# Designing a minibinder for ribosomal protein bL33m

The target is large ribosomal subunit protein bL33m from Neoptera, or possibly one domain of it: MFLTNVLLKKAKSKMIMVLMESVVSGHQCMKIRERLADKLEFIRFDPYIQQDSLYKERKKIRSIKSS

The starting design is a 94-residue minibinder: SNDEDDEGFSPEDRRNIRNGARLGIIQARELRRRLRRSGIRSREARRLLREARRKIRELRRLLRRGASALAIARVMNELIDIMGRIYSLLKAAQ

The two are predicted to dock like this:
């Protein structure tokens, strides 16, 4: 019922933690990005197959508050 | 583990991260062995061997004490970067 502008402003943190997943092996790793930035996509060493593979965002884990 | 550190990680996510770290330790030890046997003796190779050993020890400690998925994921990210650099050195020497 009651929400203050202060609480709404704190809910707009700049950074989020996302879970990344290899499209080849399913290996998961964690990355941090700006909340409003485009979803991450990158090539990175994949330890499950011991070679580079494509990683895409699977889900947001949580917001990260800046101090 | 700290429950706040695991916020947003499902039980499946936590399991996958822990299992990935266990496999990562095995793979990192193999990459270290390959680099030691490669004949590459550069400062970079020596540094990567030390850093990988340190991260392997840290991951083992975190796993033994039941550390949070967040703590494990952070160290695993660092180890993956080291493994990629070792892999690149080995690949360049082929």
């Amino acid at each position: 019922m009651f929400l203050t502008n202060v609480l709404l402003k704190k809910a707009k943190s700049k950074m989020i933690m996302v879970l990344m997943e290899s499209v080849v092996s399913g290996h998961q790793c964690m990355k941090i990005r700006e909340r409003l930035a485009d979803k991450l996509e990158f090539i990175r060493f994949d330890p499950y197959i011991q070679q580079d593979s494509l990683y895409k965002e699977r889900k947001k884990i949580r917001s990260i508050k800046s101090s | 583990s700290n429950d706040e550190d695991d916020e947003g990680f499902s039980p499946e996510d936590r399991r996958n991260i822990r299992n990935g770290a266990r496999l990562g330790i095995i793979q990192a030890r193999e990459l270290r062995r390959r680099l030691r046997r490669s004949g590459i003796r550069s400062r970079e190779a020596r540094r990567l061997l030390r850093e990988a050993r340190r991260k392997i020890r840290e991951l083992r400690r975190l796993l033994r004490r039941g550390a949070s998925a967040l703590a494990i994921a952070r160290v695993m990210n660092e180890l993956i970067d080291i493994m990629g650099r070792i892999y690149s050195l080995l690949k360049a020497a082929q």

The site lies mainly on the target's strands. Target Met17, Met30 and Ile61 offer hydrophobic surface, as does Phe45 with the adjoining loop residues Pro47 and Tyr48, while Arg44, Lys59 and Arg62 carry positive charge. The binder faces them with helices 1, 2 and 4 and the loop after helix 1.

All structures and effects described here come from computation, not from experiment. Each variant carries replacements in the binder and is compared with the baseline, the best design up to that point.

1. What does F9L/D81G, in the binder's loop and helix 4, do? It is expected to reduce affinity greatly, and no reliable binding pose emerges. In the baseline, Phe9 rests against target Met17 and Ile61, and Asp81 forms a salt bridge with target Arg44. Leucine offers less surface, and glycine has no charge and tends to destabilize helices, so either could be responsible.

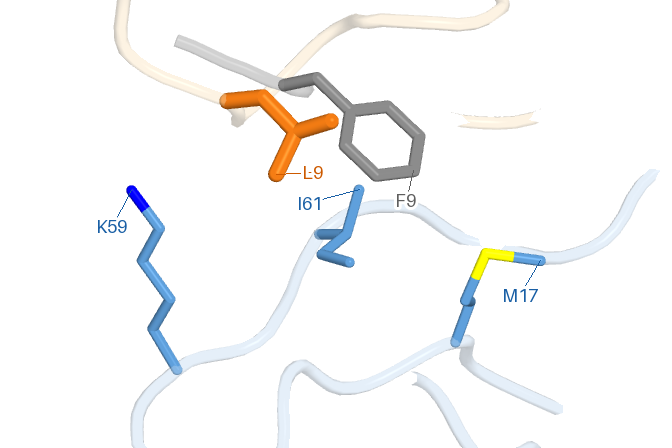
F9L near target Met17, Lys59 and Ile61, with the old side chain gray, the new one orange and target residues blue. The close-ups each come from a single predicted structure, whose polar contacts are dashed; some don't hold up in repeat predictions, and the text doesn't count them.

2. How does D5E in helix 1 fare? Predicted affinity rises, and this variant becomes the baseline. Both Asp5 and Glu5 make a backbone hydrogen bond with target Arg62, so the contacts do not explain the gain. Glutamate keeps the negative charge and generally suits a helix better, which may help.

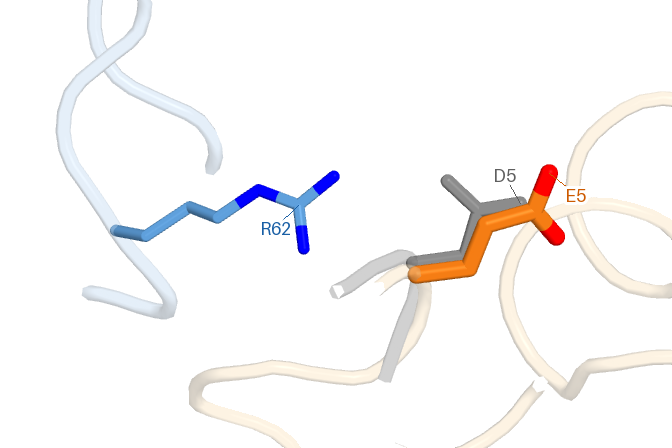
D5E beside target Arg62.

3. What follows from G8A/Q27S, in the loop and helix 2? The predicted effect is negative. Ala8, like glycine, only grazes target Ile61. Ser27 trades glutamine's packing against target Gln50 for hydrogen bonds with Gln50 and the Pro47 backbone, and also touches Pro47. However, binder Glu5 and Glu7 lose their backbone hydrogen bonds with target Arg62, which may outweigh the new bonds.

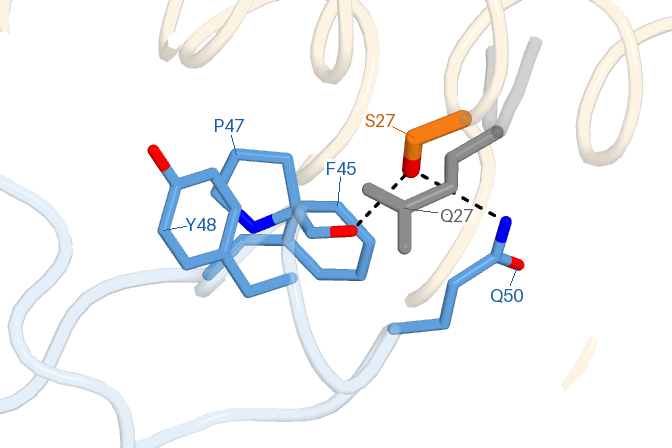
Q27S with target Phe45, Pro47, Tyr48 and Gln50.

4. Does R34Q/Y87F, in helices 2 and 4, make a difference? Predicted affinity is essentially unchanged, and the baseline stays. Binder Arg34 only brushes target Gln50, and Gln34 has no lasting contact. Phe87 keeps tyrosine's contact with target Phe45 and meets Gln50 in place of Gln51, suggesting that the hydroxyl is dispensable.

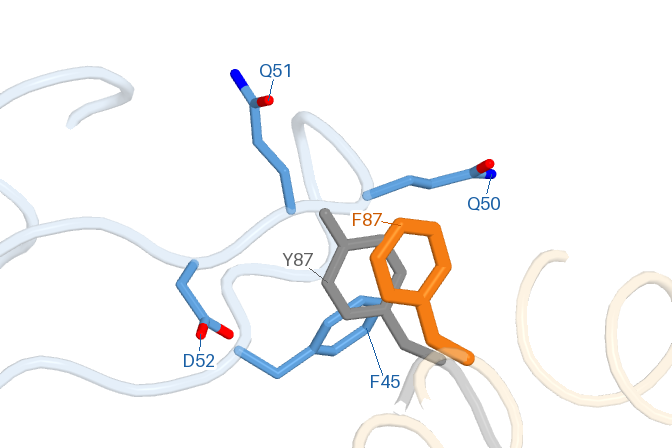
Y87F with target Phe45, Gln50, Gln51 and Asp52.

5. What about M76F in helix 4? Predicted affinity falls sharply. Met76 lies at the edge of target Pro47, whereas Phe76 presses against target His27. Binder Phe9 and Leu70 also gain contact with target Met30, and binder Arg34 hydrogen-bonds to target Gln50. These gains do not account for the loss; perhaps the rigid ring fits less comfortably than flexible methionine.

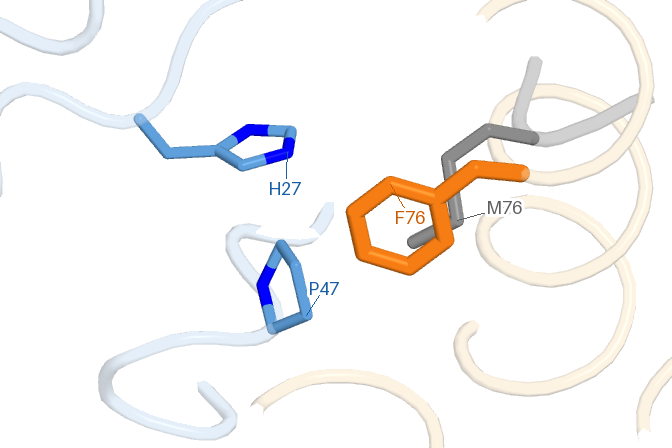
M76F with target His27 and Pro47.

6. How does D13I/M76V, in helices 2 and 4, compare? The predicted effect is strongly negative. Ile13 lies against target Leu19 and Lys59 but cannot make aspartate's salt bridge with that lysine. Val76 gives up methionine's faint contact with target Pro47, while binder Phe9 gains target Met30. The missing charge pair is a plausible cause, though the replacements cannot be separated.

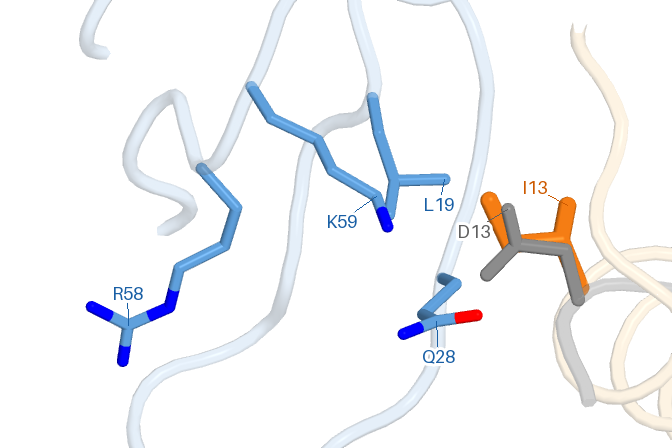
D13I with target Leu19, Gln28, Arg58 and Lys59.

7. What happens with F9S in the loop? It is expected to reduce affinity substantially. Ser9 makes a backbone-to-backbone hydrogen bond with target Ile61 and touches Arg62, but the ring's packing against Met17 and Ile61 is gone. Binder Glu5 and Glu7 release target Arg62, and binder Gln27 leaves target Gln50, although binder Ile17 reaches target Met30. Phe9 probably anchors the loop on this hydrophobic patch.

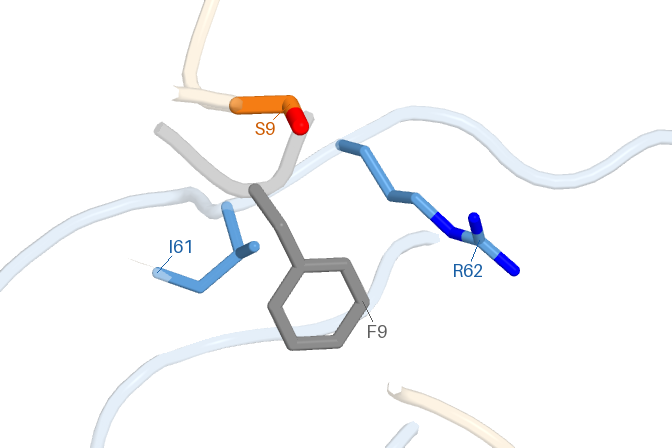
F9S with target Ile61 and Arg62, the old binder superimposed on the new pose.

8. What is the effect of D13R in helix 2? Predicted affinity drops steeply, and the complex cannot be modelled with confidence. Arginine puts a positive charge where Asp13 pairs with target Lys59, probably turning attraction into repulsion. Together with the isoleucine variant, this suggests that the position needs its acid.

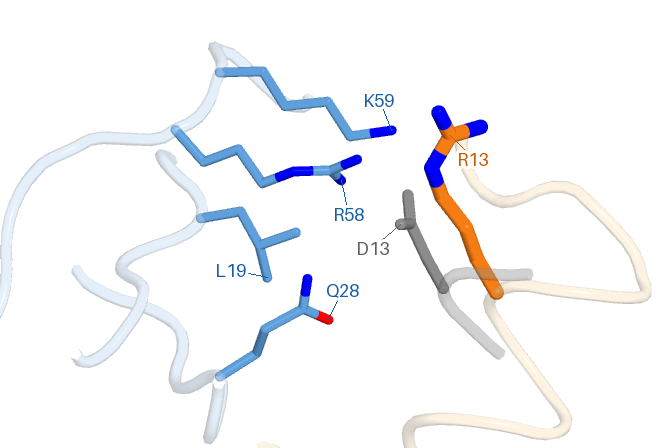
D13R with target Leu19, Gln28, Arg58 and Lys59, the variant superimposed on the earlier design's pose.

9. Where does D6E/L31D, in helices 1 and 2, lead? It leads to a large fall in predicted affinity, with no dependable pose. In the baseline, Asp6 only skims target Arg62, while Leu31 sits against target Phe45. Putting a charge against that ring seems more disruptive than lengthening a peripheral acid, but neither is tested alone.

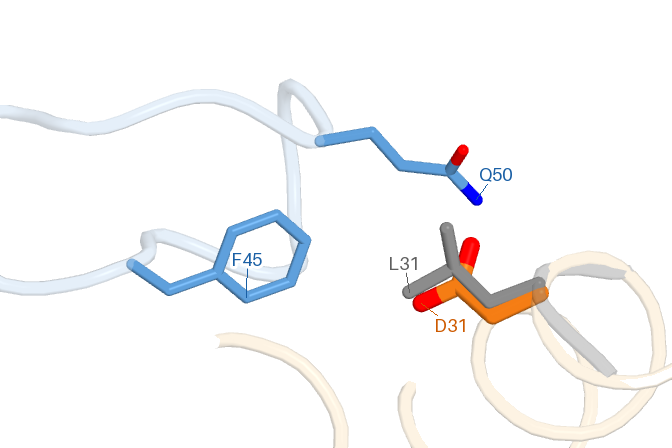
L31D with target Phe45 and Gln50, the variant superimposed on the earlier design's pose.

10. How does E7D/N16A, in the loop and helix 2, turn out? The predicted effect is heavily negative. Asp7 loses the backbone hydrogen bond with target Arg62 and merely grazes Ile61 and Arg62. Ala16 loses asparagine's light contact with target Gln28 and Tyr48. Binder Glu5 also releases Arg62, and binder Tyr87 takes over from Gln27 against target Gln50. A loosened N-terminal segment may be the cause.

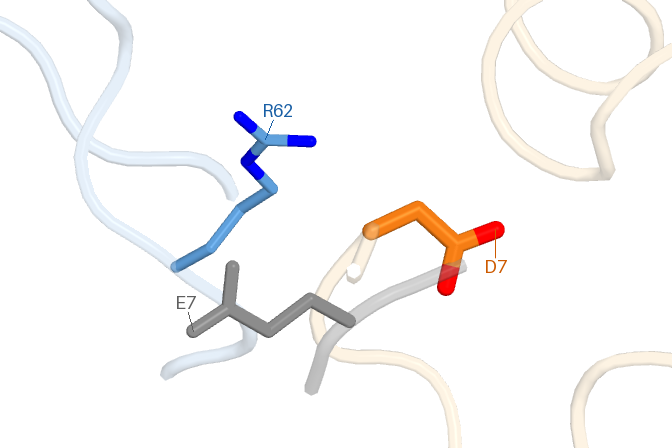
E7D beside target Arg62.

11. What does L70E/D81Y do in helix 4? Predicted affinity falls a long way. Glu70 keeps leucine's contact with target Met17 and adds a salt bridge with Arg62. Tyr81, however, hardly reaches target Arg44, aspartate's salt-bridge partner, and binder Gln27 leaves target Gln50. The new charge pair may not repay the lost one, or a charge may sit poorly beside Met17.

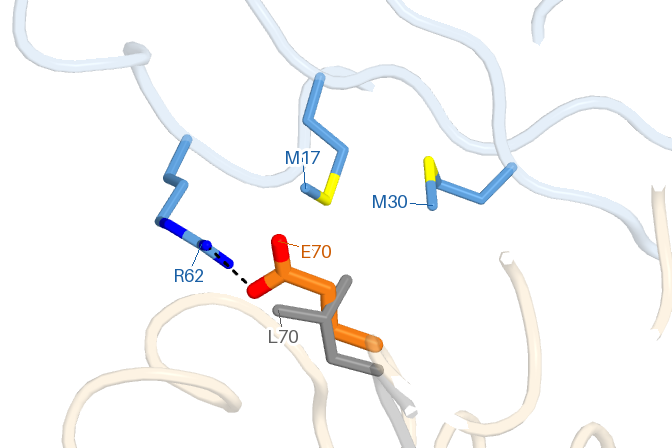
L70E with target Met17, Met30 and Arg62.

12. What results from N16Y/L31Y in helix 2? The pair is expected to reduce affinity markedly. Tyr16 goes beyond asparagine's light touch, contacting target Leu19 and hydrogen-bonding to Gln28. Tyr31 keeps target Phe45 and adds packing and a hydrogen bond at Pro47. But the pose shifts: despite new contacts with target Met17, Met30 and Ile61, binder Glu5, Leu23 and Gln27 lose target Arg62, Tyr48 and Gln50, respectively. The rings may be too bulky for the original fit.

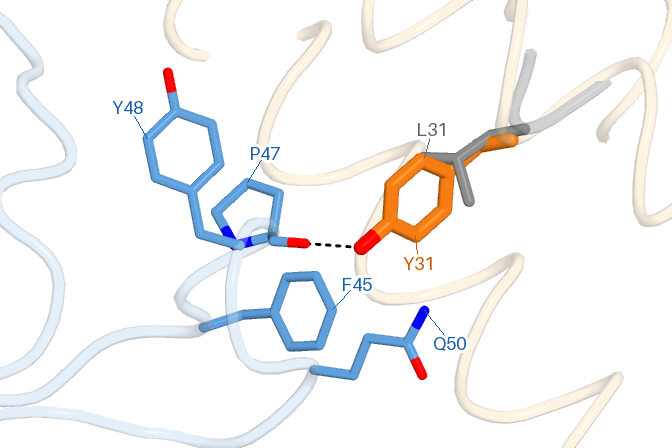
L31Y with target Phe45, Pro47, Tyr48 and Gln50, the old binder superimposed on the new pose.

13. How does I80F/Y87H in helix 4 perform? Predicted affinity is far lower. Phe80 keeps target Arg44 and Pro47 and adds a backbone hydrogen bond with Arg44, but exchanges isoleucine's contact with Phe45 for His27. His87 keeps target Phe45 but loses Gln51. Binder Glu7 and Asn77 lose backbone hydrogen bonds, and binder Gln27 leaves target Gln50. Poorer coverage of Phe45 may contribute.

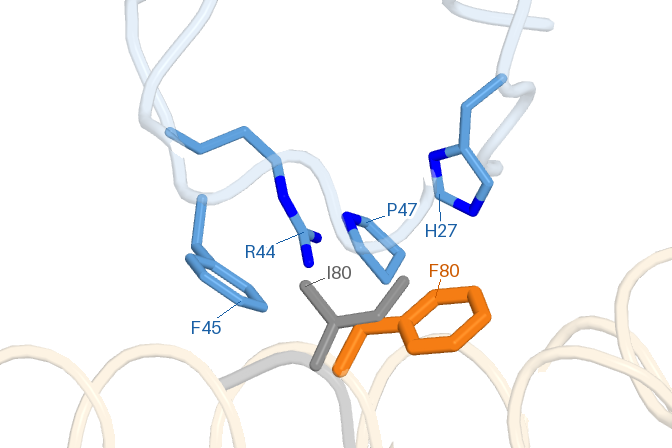
I80F with target His27, Arg44, Phe45 and Pro47.

14. What comes of N19M/M76F, in helices 2 and 4? The predicted effect is negative and large. Met19 loses asparagine's slight contact with target Tyr48, and Phe76 only brushes target His27 and Pro47. Binder Leu70 gains target Met30, but binder Glu7, Phe9 and Tyr87 lose target Arg62, Met17 and Gln51, respectively. Since M76F alone fares similarly, it could explain the result.

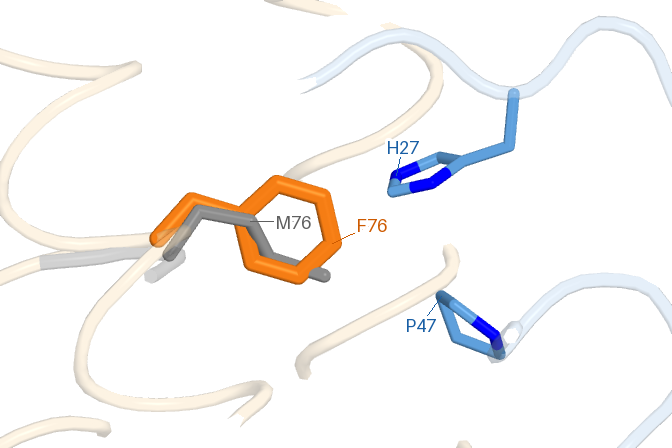
M76F with target His27 and Pro47.

15. What is the outcome of Y87W/S88R in helix 4? It is expected to enhance affinity, and both replacements join the baseline. Trp87 keeps target Phe45 and Gln51, extends to Asp52 and hydrogen-bonds to the Gln50 backbone, though binder Gln27 leaves Gln50. Arg88 just reaches target Asp52, where serine has no steady contact. The broader ring and the complementary charge could each help.

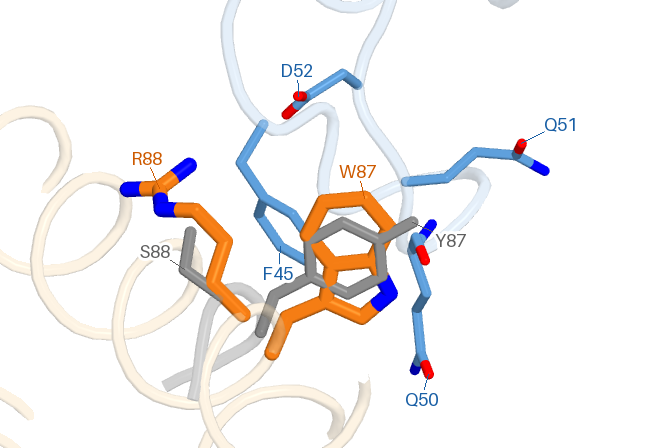
Y87W/S88R with target Phe45, Gln50, Gln51 and Asp52.

16. Does E7T/R34K, in the loop and helix 2, change matters? The predicted effect is neutral, so neither is carried forward. Thr7 preserves the backbone hydrogen bond with target Arg62, and Lys34, like arginine, only skirts target Gln50. Position 7 apparently needs no negative charge, provided its backbone stays in place.

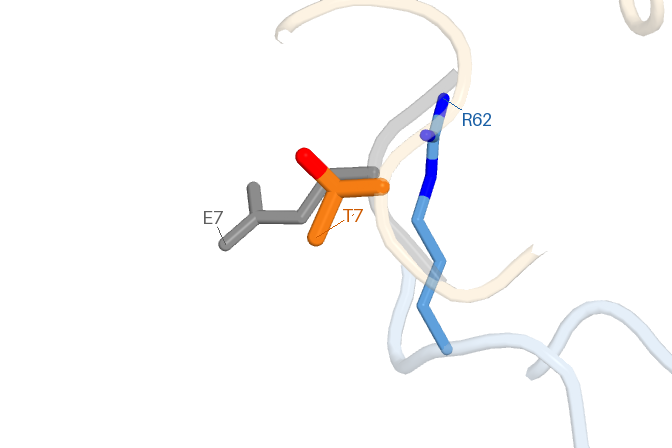
E7T beside target Arg62.

17. How does E5T/L31A, in helices 1 and 2, fare? Predicted affinity falls considerably. Thr5 keeps its backbone hydrogen bond with target Arg62 and adds further bonding there, though binder Glu7 loses its own. Ala31 no longer reaches target Phe45, and binder Trp87 loses target Gln50 and Gln51. Removing leucine may undermine the hydrophobic cluster, but the threonine could share responsibility.

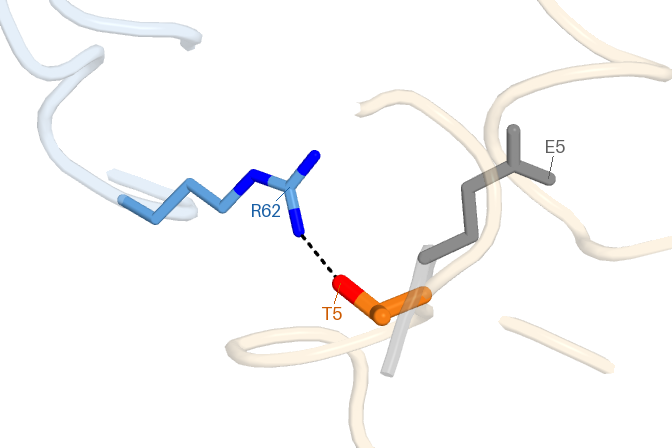
E5T beside target Arg62.

18. What does L23V/Q27A do in helix 2? Predicted affinity rises, and both replacements are kept. Val23 retains leucine's contact with target Tyr48 and adds Pro47. Ala27 gives up glutamine's hydrogen bond to the target Pro47 backbone but nestles against Pro47 and Gln50, while binder Ile80 loses Pro47. Compact nonpolar side chains may fit this loop more snugly, though neither can be credited alone.

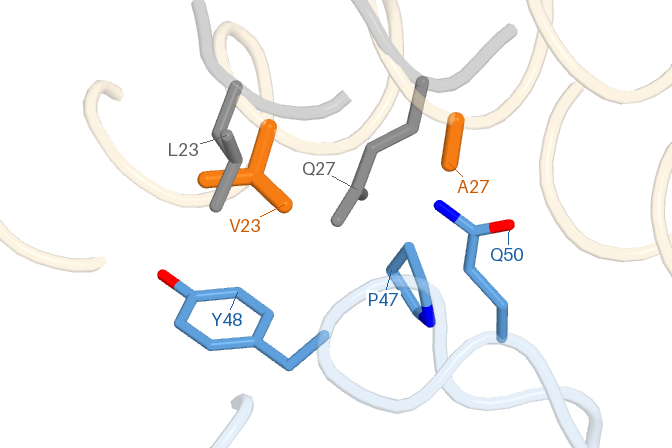
L23V/Q27A with target Pro47, Tyr48 and Gln50.

The best design overall carries D5E/L23V/Q27A/Y87W/S88R and has far higher predicted affinity than the start: SNDEEDEGFSPEDRRNIRNGARVGIIAARELRRRLRRSGIRSREARRLLREARRKIRELRRLLRRGASALAIARVMNELIDIMGRIWRLLKAAQ

Its interface is modelled with confidence and includes a salt bridge from binder Arg88 to target Asp52 and a hydrogen bond from binder Asn16 to target Gln28.

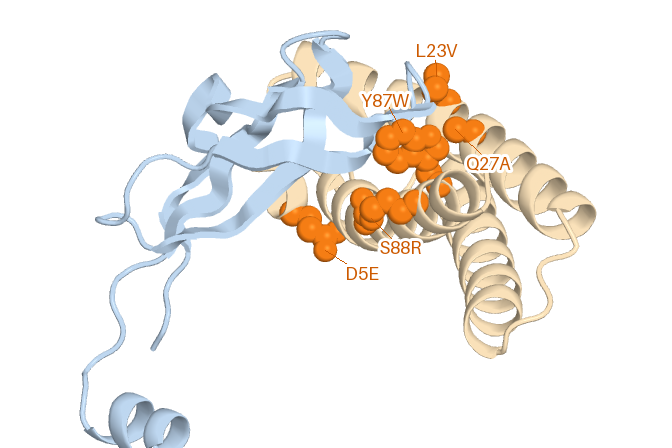
The whole final complex, with the target pale blue, the binder pale orange and side chains that differ from the start as orange spheres.

The predictions favor hydrophobic cover over two parts of this target. Target Phe45 is covered by binder Leu31, Ile80, Met83 and a large aromatic at 87, best as tryptophan paired with Arg88. Target Met17, Met30 and Ile61 are covered by binder Phe9, Leu70 and Ala73. Against the target's Pro47–Tyr48 loop, the small nonpolar pair Val23 and Ala27 is preferred.

Around these patches, the predictions favor binder Asp13 facing target Lys59, binder Asp81 and Asn77 engaging target Arg44, and backbone hydrogen bonds from binder positions 5 and 7 to target Arg62, with glutamate preferred over aspartate at 5. Binder position 34 appears tolerant.

The clearest things to avoid in the binder are serine at 9, arginine at 13 and phenylalanine at 76, each predicted to be very costly alone. Replacing Leu31 or Asp81 also looks unfavorable, although that evidence comes only from paired replacements. Extra contacts are no guarantee of higher predicted affinity, especially when they displace existing ones.